# Side chains at the interface of a minibinder and cyanophycinase

The target is bacterial cyanophycinase.

Target sequence: MSPGLAMIPDVIVDQHFAERGRLGRLLGAVAHNPKSLGIGIDEDTAVLVEPNRQLEVFGSGAVYIIDGREVTASNITDARPDQTLSMFGVTLHVLSAGDRFDLGTHTPMRGGIRT

Starting binder: MEEERRRALERLENLAEIARKLLSRVKKNGVYVFAEFRPSNPDPDELLKKVRRTPRLIRRIFRKLQKYAKDNEEEKKEVEKAEKKLEEIEEEVE

This is the structural model for those sequences.
């Protein structure tokens, strides 16, 4: 189990994301819990979440935010563990160092531009 | 080459432990930090870059965390100690 999963309410975290090709795994997790945001974090990358539910990205890699709240269809209700996932209407944000994201409004913000 | 790689990994583990200790001391509802400094592919040049970058990264995070420690003098002192330790590591790898 990766450290940090399920530590933030309504967020699923997956680390070593791009290095391990874990997009499908994170999409599946979001499909099972569509109210939860999926957050994939590359190595050499850090995320700080504060009590106002603002997320900030640090480091040299990327952070991927997968929002399934607007998904209109998926095959997740099938029971097969090896089935190829289909999901329609997934929103993806890719953030780099200095960028921020509001976990409450689901809004990304460019670092150093608005504040 | 293999000795340099091992030393770099050891320094990254030490930095991760420093960050973990500080987070546990400044912990407050709604504050979370997720970071992975250990690479899945330990190329020597990348490891050296990470050892040099990681103290600054941790320091930036700690500055944001200081406001959550202000109500506890022991936590404030621990943050100051950790910041000093990070400065020492940063100077060693420069």
């Amino acid at each position: 189990m990766s450290p940090g999963l399920a530590m933030i309410p309504d967020v699923i975290v997956d680390q070593h994301f791009a290095e391990r090709g874990r997009l499908g795994r994170l999409l599946g997790a979001v499909a099972h819990n569509p109210k939860s945001l999926g957050i994939g974090i590359d190595e050499d990358t850090a995320v700080l979440v504060e009590p106002n539910r603002q997320l900030e990205v640090f480091g040299s890699g990327a952070v991927y935010i997968i929002d399934g709240r607007e998904v209109t269809a998926s095959n997740i209700t099938d029971a097969r563990p090896d089935q190829t996932l289909s999901m329609f209407g997934v929103t993806l944000h890719v953030l780099s160092a200095g960028d921020r994201f509001d976990l409450g409004t689901h809004t990304p913000m460019r670092g150093g531009i608005r504040t | 080459m293999e000795e340099e790689r091992r030393r770099a990994l050891e320094r990254l583990e030490n930095l991760a432990e420093i960050a973990r200790k500080l987070l546990s001391r400044v912990k407050k509802n709604g504050v979370y930090v997720f970071a992975e400094f250990r690479p899945s592919n330990p190329d020597p040049d990348e490891l050296l870059k990470k050892v040099r970058r990681t103290p600054r990264l941790i320091r930036r995070i700690f500055r944001k965390l200081q406001k959550y420690a202000k109500d506890n003098e022991e936590e404030k002192k621990e943050v100051e100690k950790a910041e000093k330790k990070l400065e020492e590591i940063e100077e060693e790898v420069e």

Nothing here is measured: every structure and outcome comes from a structure prediction model.

## The strand and its neighboring loops

Q: What happens when the binder takes Gly30Ser and Phe34Tyr? Its loop residue Gly30 grazes target Val49, Glu50 and Pro51, while strand residue Phe34 rests against target Met7, Ile8 and Val13 and pairs with the Val47 backbone.

A: Predicted affinity is essentially unchanged, so the starting binder remains the working design. Tyr34 keeps the backbone bond and trades target Met7 for Ile41 and Val47, suggesting that either aromatic ring fits.

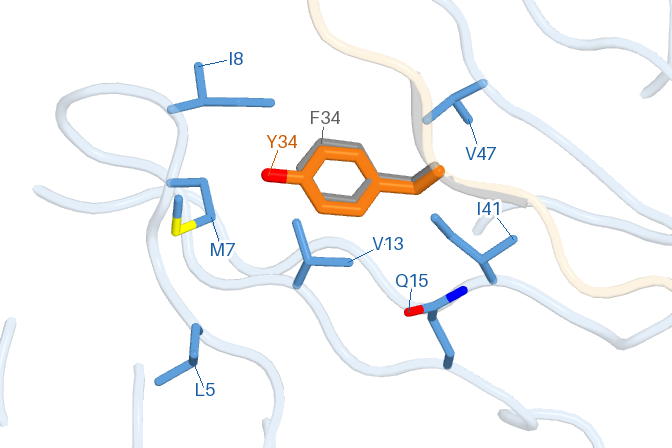
Phe34Tyr near target Ile8, Val13 and Val47, with the old side chain gray, the new one orange and target residues blue. The close-ups each come from a single predicted structure, whose polar contacts are dashed; the text goes by what most predictions agree on, which may be fewer bonds.

Q: What about Phe34Thr with Glu36Tyr? Binder Phe34 covers that nonpolar patch, and Glu36, further along the strand, touches target His16 and pairs with the Asp44 backbone.

A: Predicted affinity decreases, and the variant is dropped. No reliable pose emerges. Threonine may be too small for the patch, but either substitution could be responsible.

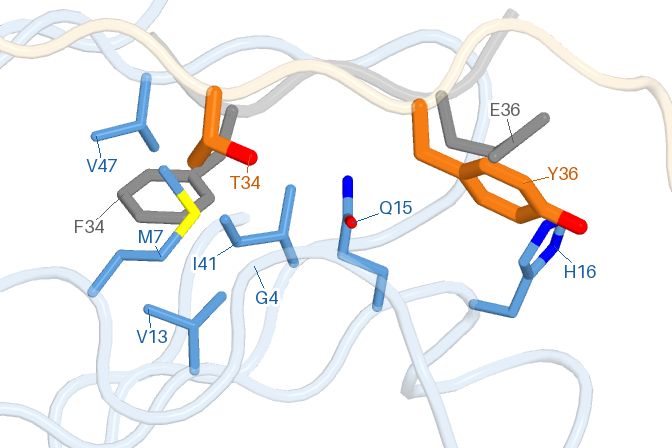
Phe34Thr and Glu36Tyr overlaid on the earlier pose, near target Val13, His16 and Val47.

Q: How do Arg38His and Ser40Thr fare in the following loop? Binder Arg38 brushes target His16, and Ser40 hydrogen-bonds to target Glu43.

A: Predicted affinity increases, and both enter the working design. His38 settles against target His16, while Thr40 keeps the hydrogen bonds and adds packing with target His16, Glu19 and Glu43. A snugger loop is the likely reason, though neither substitution is tested alone.

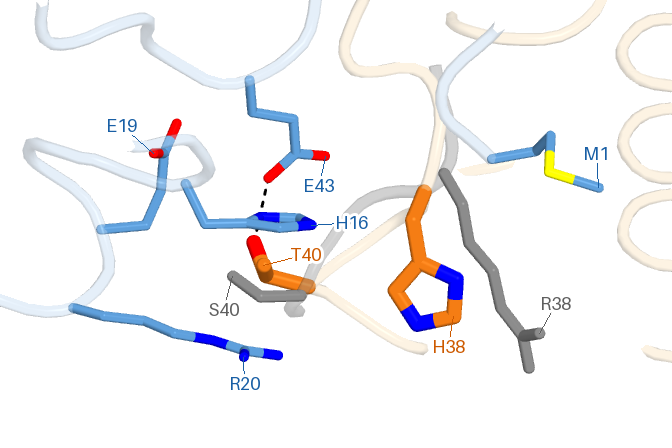
Arg38His and Ser40Thr beside target His16, Glu19 and Glu43.

Q: Suppose Glu36Tyr comes with Ile61Leu? Binder Glu36 now hydrogen-bonds to target Gln15 and His16, and Ile61, in the second helix, leans on target Phe58.

A: The pair decreases predicted affinity and is discarded. Leu61 still meets target Phe58, but Tyr36 loses the bond to target Gln15, and binder Thr40 loses packing. Both variants carrying Tyr36 do worse, hinting that its ring suits this polar site poorly.

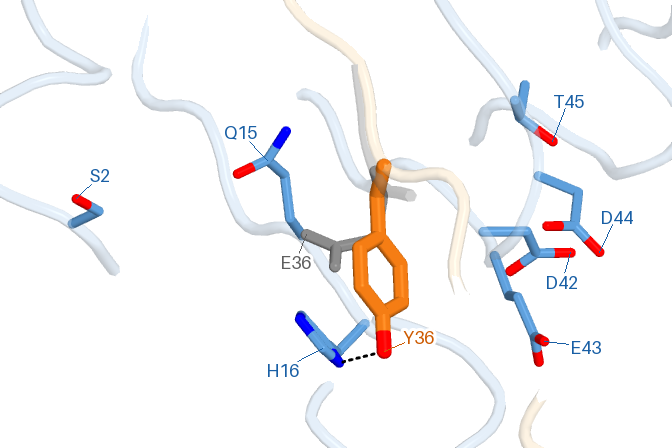
Glu36Tyr among target Gln15, His16 and Glu43.

## The helices and the connecting loop

Q: What follows from Leu23Phe with Ile61Val? In the binder's first helix, Leu23 skims target Pro3 and Gly4; in its second, Ile61 contacts target Phe58.

A: Predicted affinity increases, and both are carried forward. Phe23 makes no lasting target contact and Val61 stays on target Phe58, so the contacts do not explain the gain.

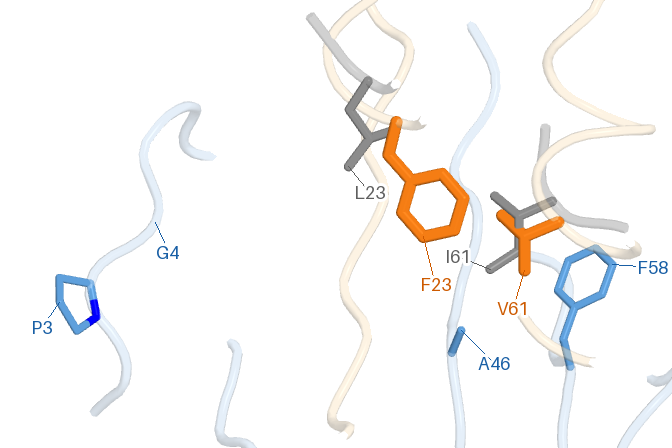
Leu23Phe and Ile61Val with target Pro3, Gly4 and Phe58.

Q: Binder Arg60 also lies against target Phe58. What does Arg60Asn do?

A: Predicted affinity holds steady, and Arg60 stays. Asparagine reaches the same ring, so the positive charge appears dispensable.

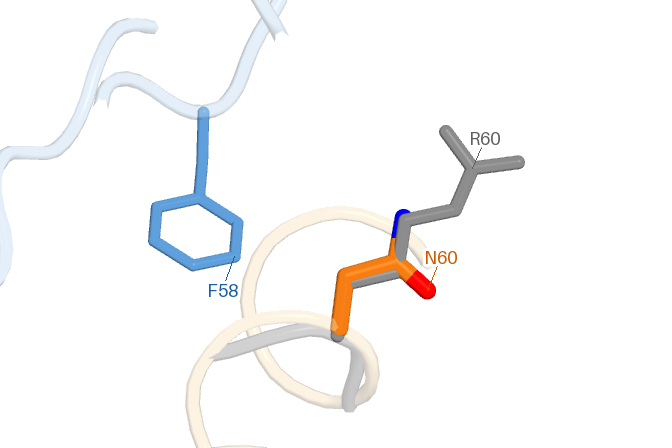
Arg60Asn beside target Phe58.

Q: What of Pro39Arg with Leu57Arg? The binder's loop residue Pro39 lightly touches target His16 and Glu43, and its helical Leu57 sits against target Asp44 and Phe58.

A: Predicted affinity decreases sharply, and neither is kept. The binder cannot be placed with confidence. A long, charged side chain may fit badly where leucine packs, although losing proline could also loosen the loop.

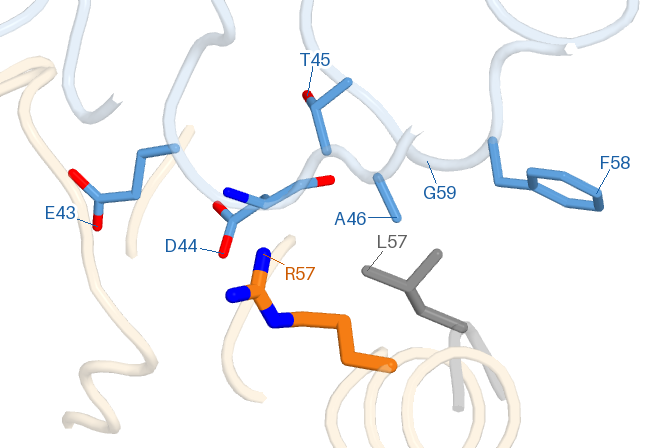
Leu57Arg overlaid on the earlier pose, near target Asp44, Ala46 and Phe58.

Q: Binder Thr40 touches target His16 and Glu19 and hydrogen-bonds to Glu43. How does Thr40Gly compare?

A: It decreases predicted affinity, so threonine remains. Glycine holds no stable contact with the target, probably because it lacks a side chain to bond or pack with and makes the loop more flexible.

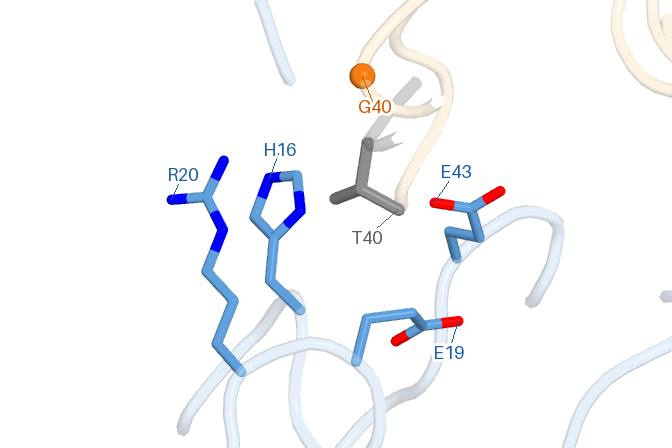
Thr40Gly near target His16, Glu19 and Glu43.

Q: What if the second helix takes Leu65Tyr and Tyr68Arg? Binder Leu65 meets target Leu48, while Tyr68 hydrogen-bonds to target Glu50 and lies across Glu50 and Pro51.

A: A large decrease in predicted affinity rules the variant out. Arg68 forms a salt bridge with target Glu50 but leaves Pro51, Tyr65 scarcely contacts target Leu48, and binder Lys67 loses its bridge to target Glu50. The new charge pair apparently cannot repay those losses.

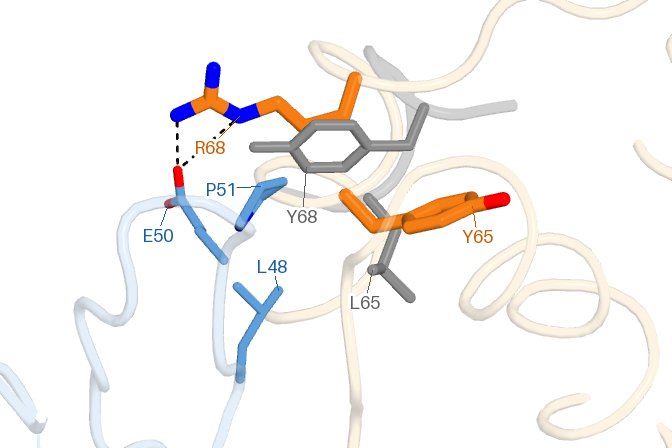
Leu65Tyr and Tyr68Arg with target Leu48, Glu50 and Pro51.

## Along the target's strand edge

Q: What comes of Phe34Leu with His38Trp? Binder Phe34 contacts target Ile8, Val13, Ile41 and Val47, and His38 makes a backbone hydrogen bond to target His16.

A: Predicted affinity decreases, and the working design stands. Leu34 keeps the same partners, whereas Trp38 loses the hydrogen bond, and binder Ala35 loses one to target Gln15. Tryptophan's bulk or leucine's smaller surface could be the cause.

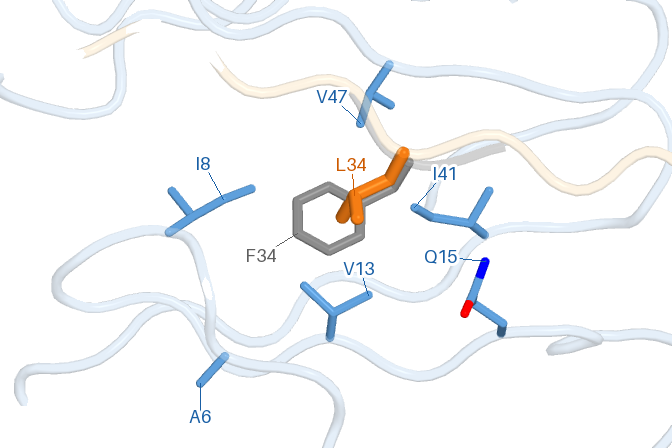
Phe34Leu among target Ile8, Val13, Ile41 and Val47.

Q: On the binder's strand, Val33 only just reaches target Val47 and Leu48. What does Val33Leu bring?

A: Predicted affinity decreases, and valine is retained. Leu33 does pack against target Leu48, but binder Glu36 loses its backbone bond to target Thr45 and its packing with Glu43. The larger side chain may disturb the strand pairing.

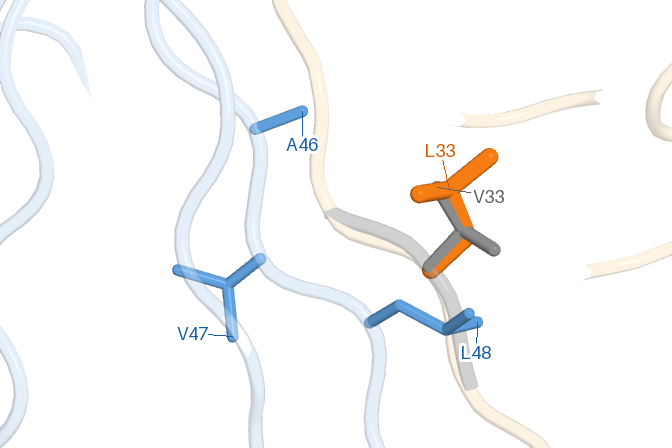
Val33Leu beside target Ala46, Val47 and Leu48.

Q: And Tyr68Leu alone, replacing the binder ring that bonds to target Glu50 and covers Pro51?

A: This decreases predicted affinity, so Tyr68 stays. Leucine touches target Glu50 but loses both the hydrogen bond and Pro51. Arginine also misses that proline, suggesting that tyrosine's value lies in combining a broad ring with a hydroxyl.

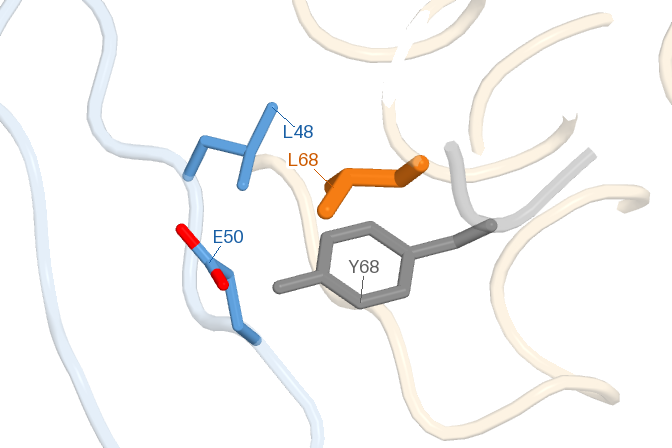
Tyr68Leu near target Leu48 and Glu50, with the old binder overlaid on the new pose.

Q: Binder Glu36 hydrogen-bonds to target Gln15 and His16 and pairs with the backbone of Asp44 and Thr45. What is the effect of Glu36Asn?

A: Predicted affinity increases, and Asn36 joins the working design. It preserves the strand pairing and hydrogen-bonds to the backbone of target Gln15, Ile41 and Asp42. A short, neutral amide can donate bonds that glutamate cannot, and probably sits more comfortably beside the target's acidic Asp42, Glu43 and Asp44.

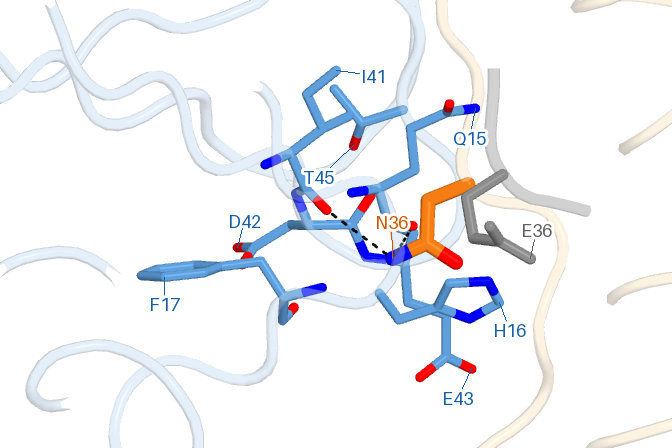
Glu36Asn among target Gln15, Ile41 and Asp42.

## The flanks of the paired strand

Q: How does the binder respond to Asn29Met and Pro39Lys? Both are loop positions, with Asn29 grazing target Pro51 and Pro39 grazing target Glu43.

A: Predicted affinity hardly moves, and neither is adopted. Met29 remains peripheral. Lys39 forms a salt bridge with target Glu43 while binder Thr40 loses its hold on that residue, so the two effects may cancel.

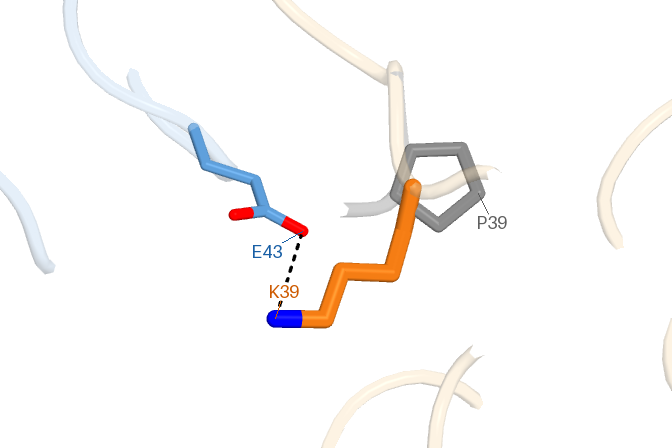
Pro39Lys beside target Glu43.

Q: What about Asp43Pro with Leu57Met? The binder's loop residue Asp43 has no persistent target contact, while its Leu57 nestles against target Asp44, Thr45 and Phe58.

A: Predicted affinity decreases steeply, and the variant is set aside without a trustworthy pose. Both replacements of Leu57 accompany large losses, suggesting that its shape matters, but each comes with a proline change that could alter the loop.

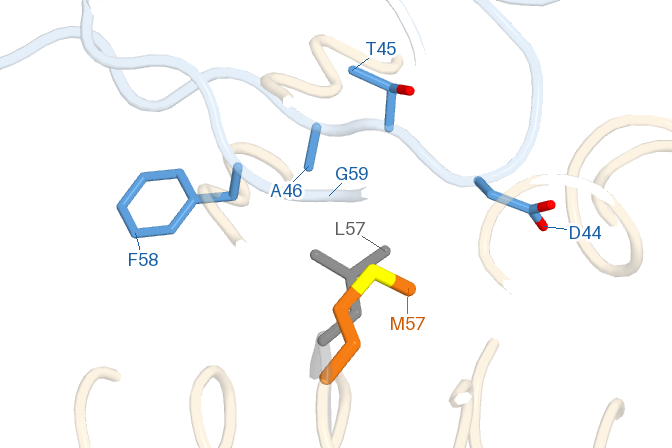
Leu57Met overlaid on the earlier pose, near target Asp44, Thr45 and Phe58.

Q: What results from Tyr32Glu with Arg60Asn? The binder's strand residue Tyr32 touches target Ile8 and Val49 and pairs with the latter's backbone; its Arg60 rests on target Phe58.

A: Predicted affinity stays about level, leaving the working design as it is. Glu32 retains target Ile8 and the backbone bond, while Asn60 only brushes target Phe58. At binder position 32, the backbone may matter more than the ring.

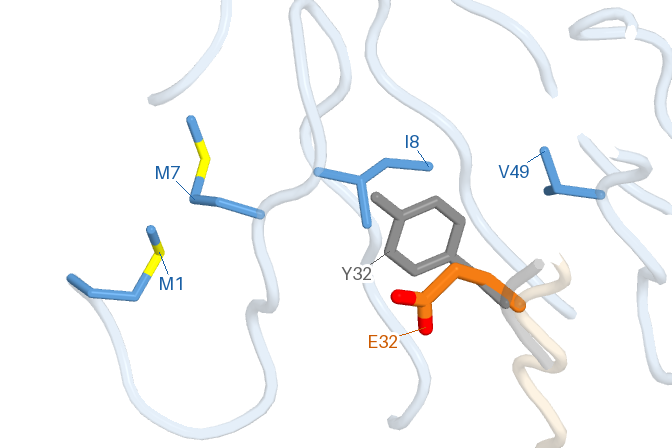
Tyr32Glu near target Met7, Ile8 and Val49.

## The whole interface

The best design carries Leu23Phe, Glu36Asn, Arg38His, Ser40Thr and Ile61Val. Its predicted affinity is far above that of the starting binder, and its interface is modelled with confidence.

Final binder: MEEERRRALERLENLAEIARKLFSRVKKNGVYVFANFHPTNPDPDELLKKVRRTPRLIRRVFRKLQKYAKDNEEEKKEVEKAEKKLEEIEEEVE

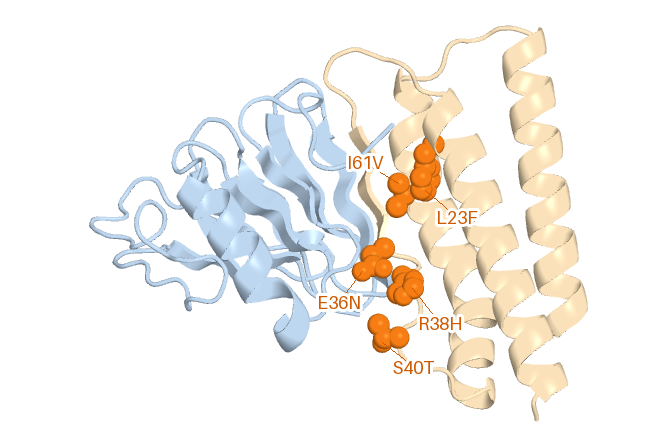
The final complex, with the target pale blue, the binder pale orange and substituted side chains as orange spheres.

The predictions favor a binder strand whose positions 32, 34 and 36 pair with the backbone of target Val49, Val47, Thr45 and Asp44. On the binder, they favor an aromatic ring at 34 for the nonpolar patch, asparagine at 36 for the target's backbone, and histidine at 38 together with threonine at 40, which bonds to target Glu43.

Along the binder's second helix, the favored design places Leu57 and Val61 against target Phe58, Leu65 against target Leu48, and Tyr68 across target Glu50 and Pro51. Binder Lys50, Arg53, Lys64 and Lys67 meet acidic target residues, though no variant tests them. Binder positions 32 and 60 appear tolerant.

The predictions disfavor leucine at binder positions 33 and 68 and glycine at 40. Less certainly, because the evidence comes from paired substitutions, they also argue against tyrosine at 36, a nonaromatic residue at 34, and replacing Leu57 or Leu65.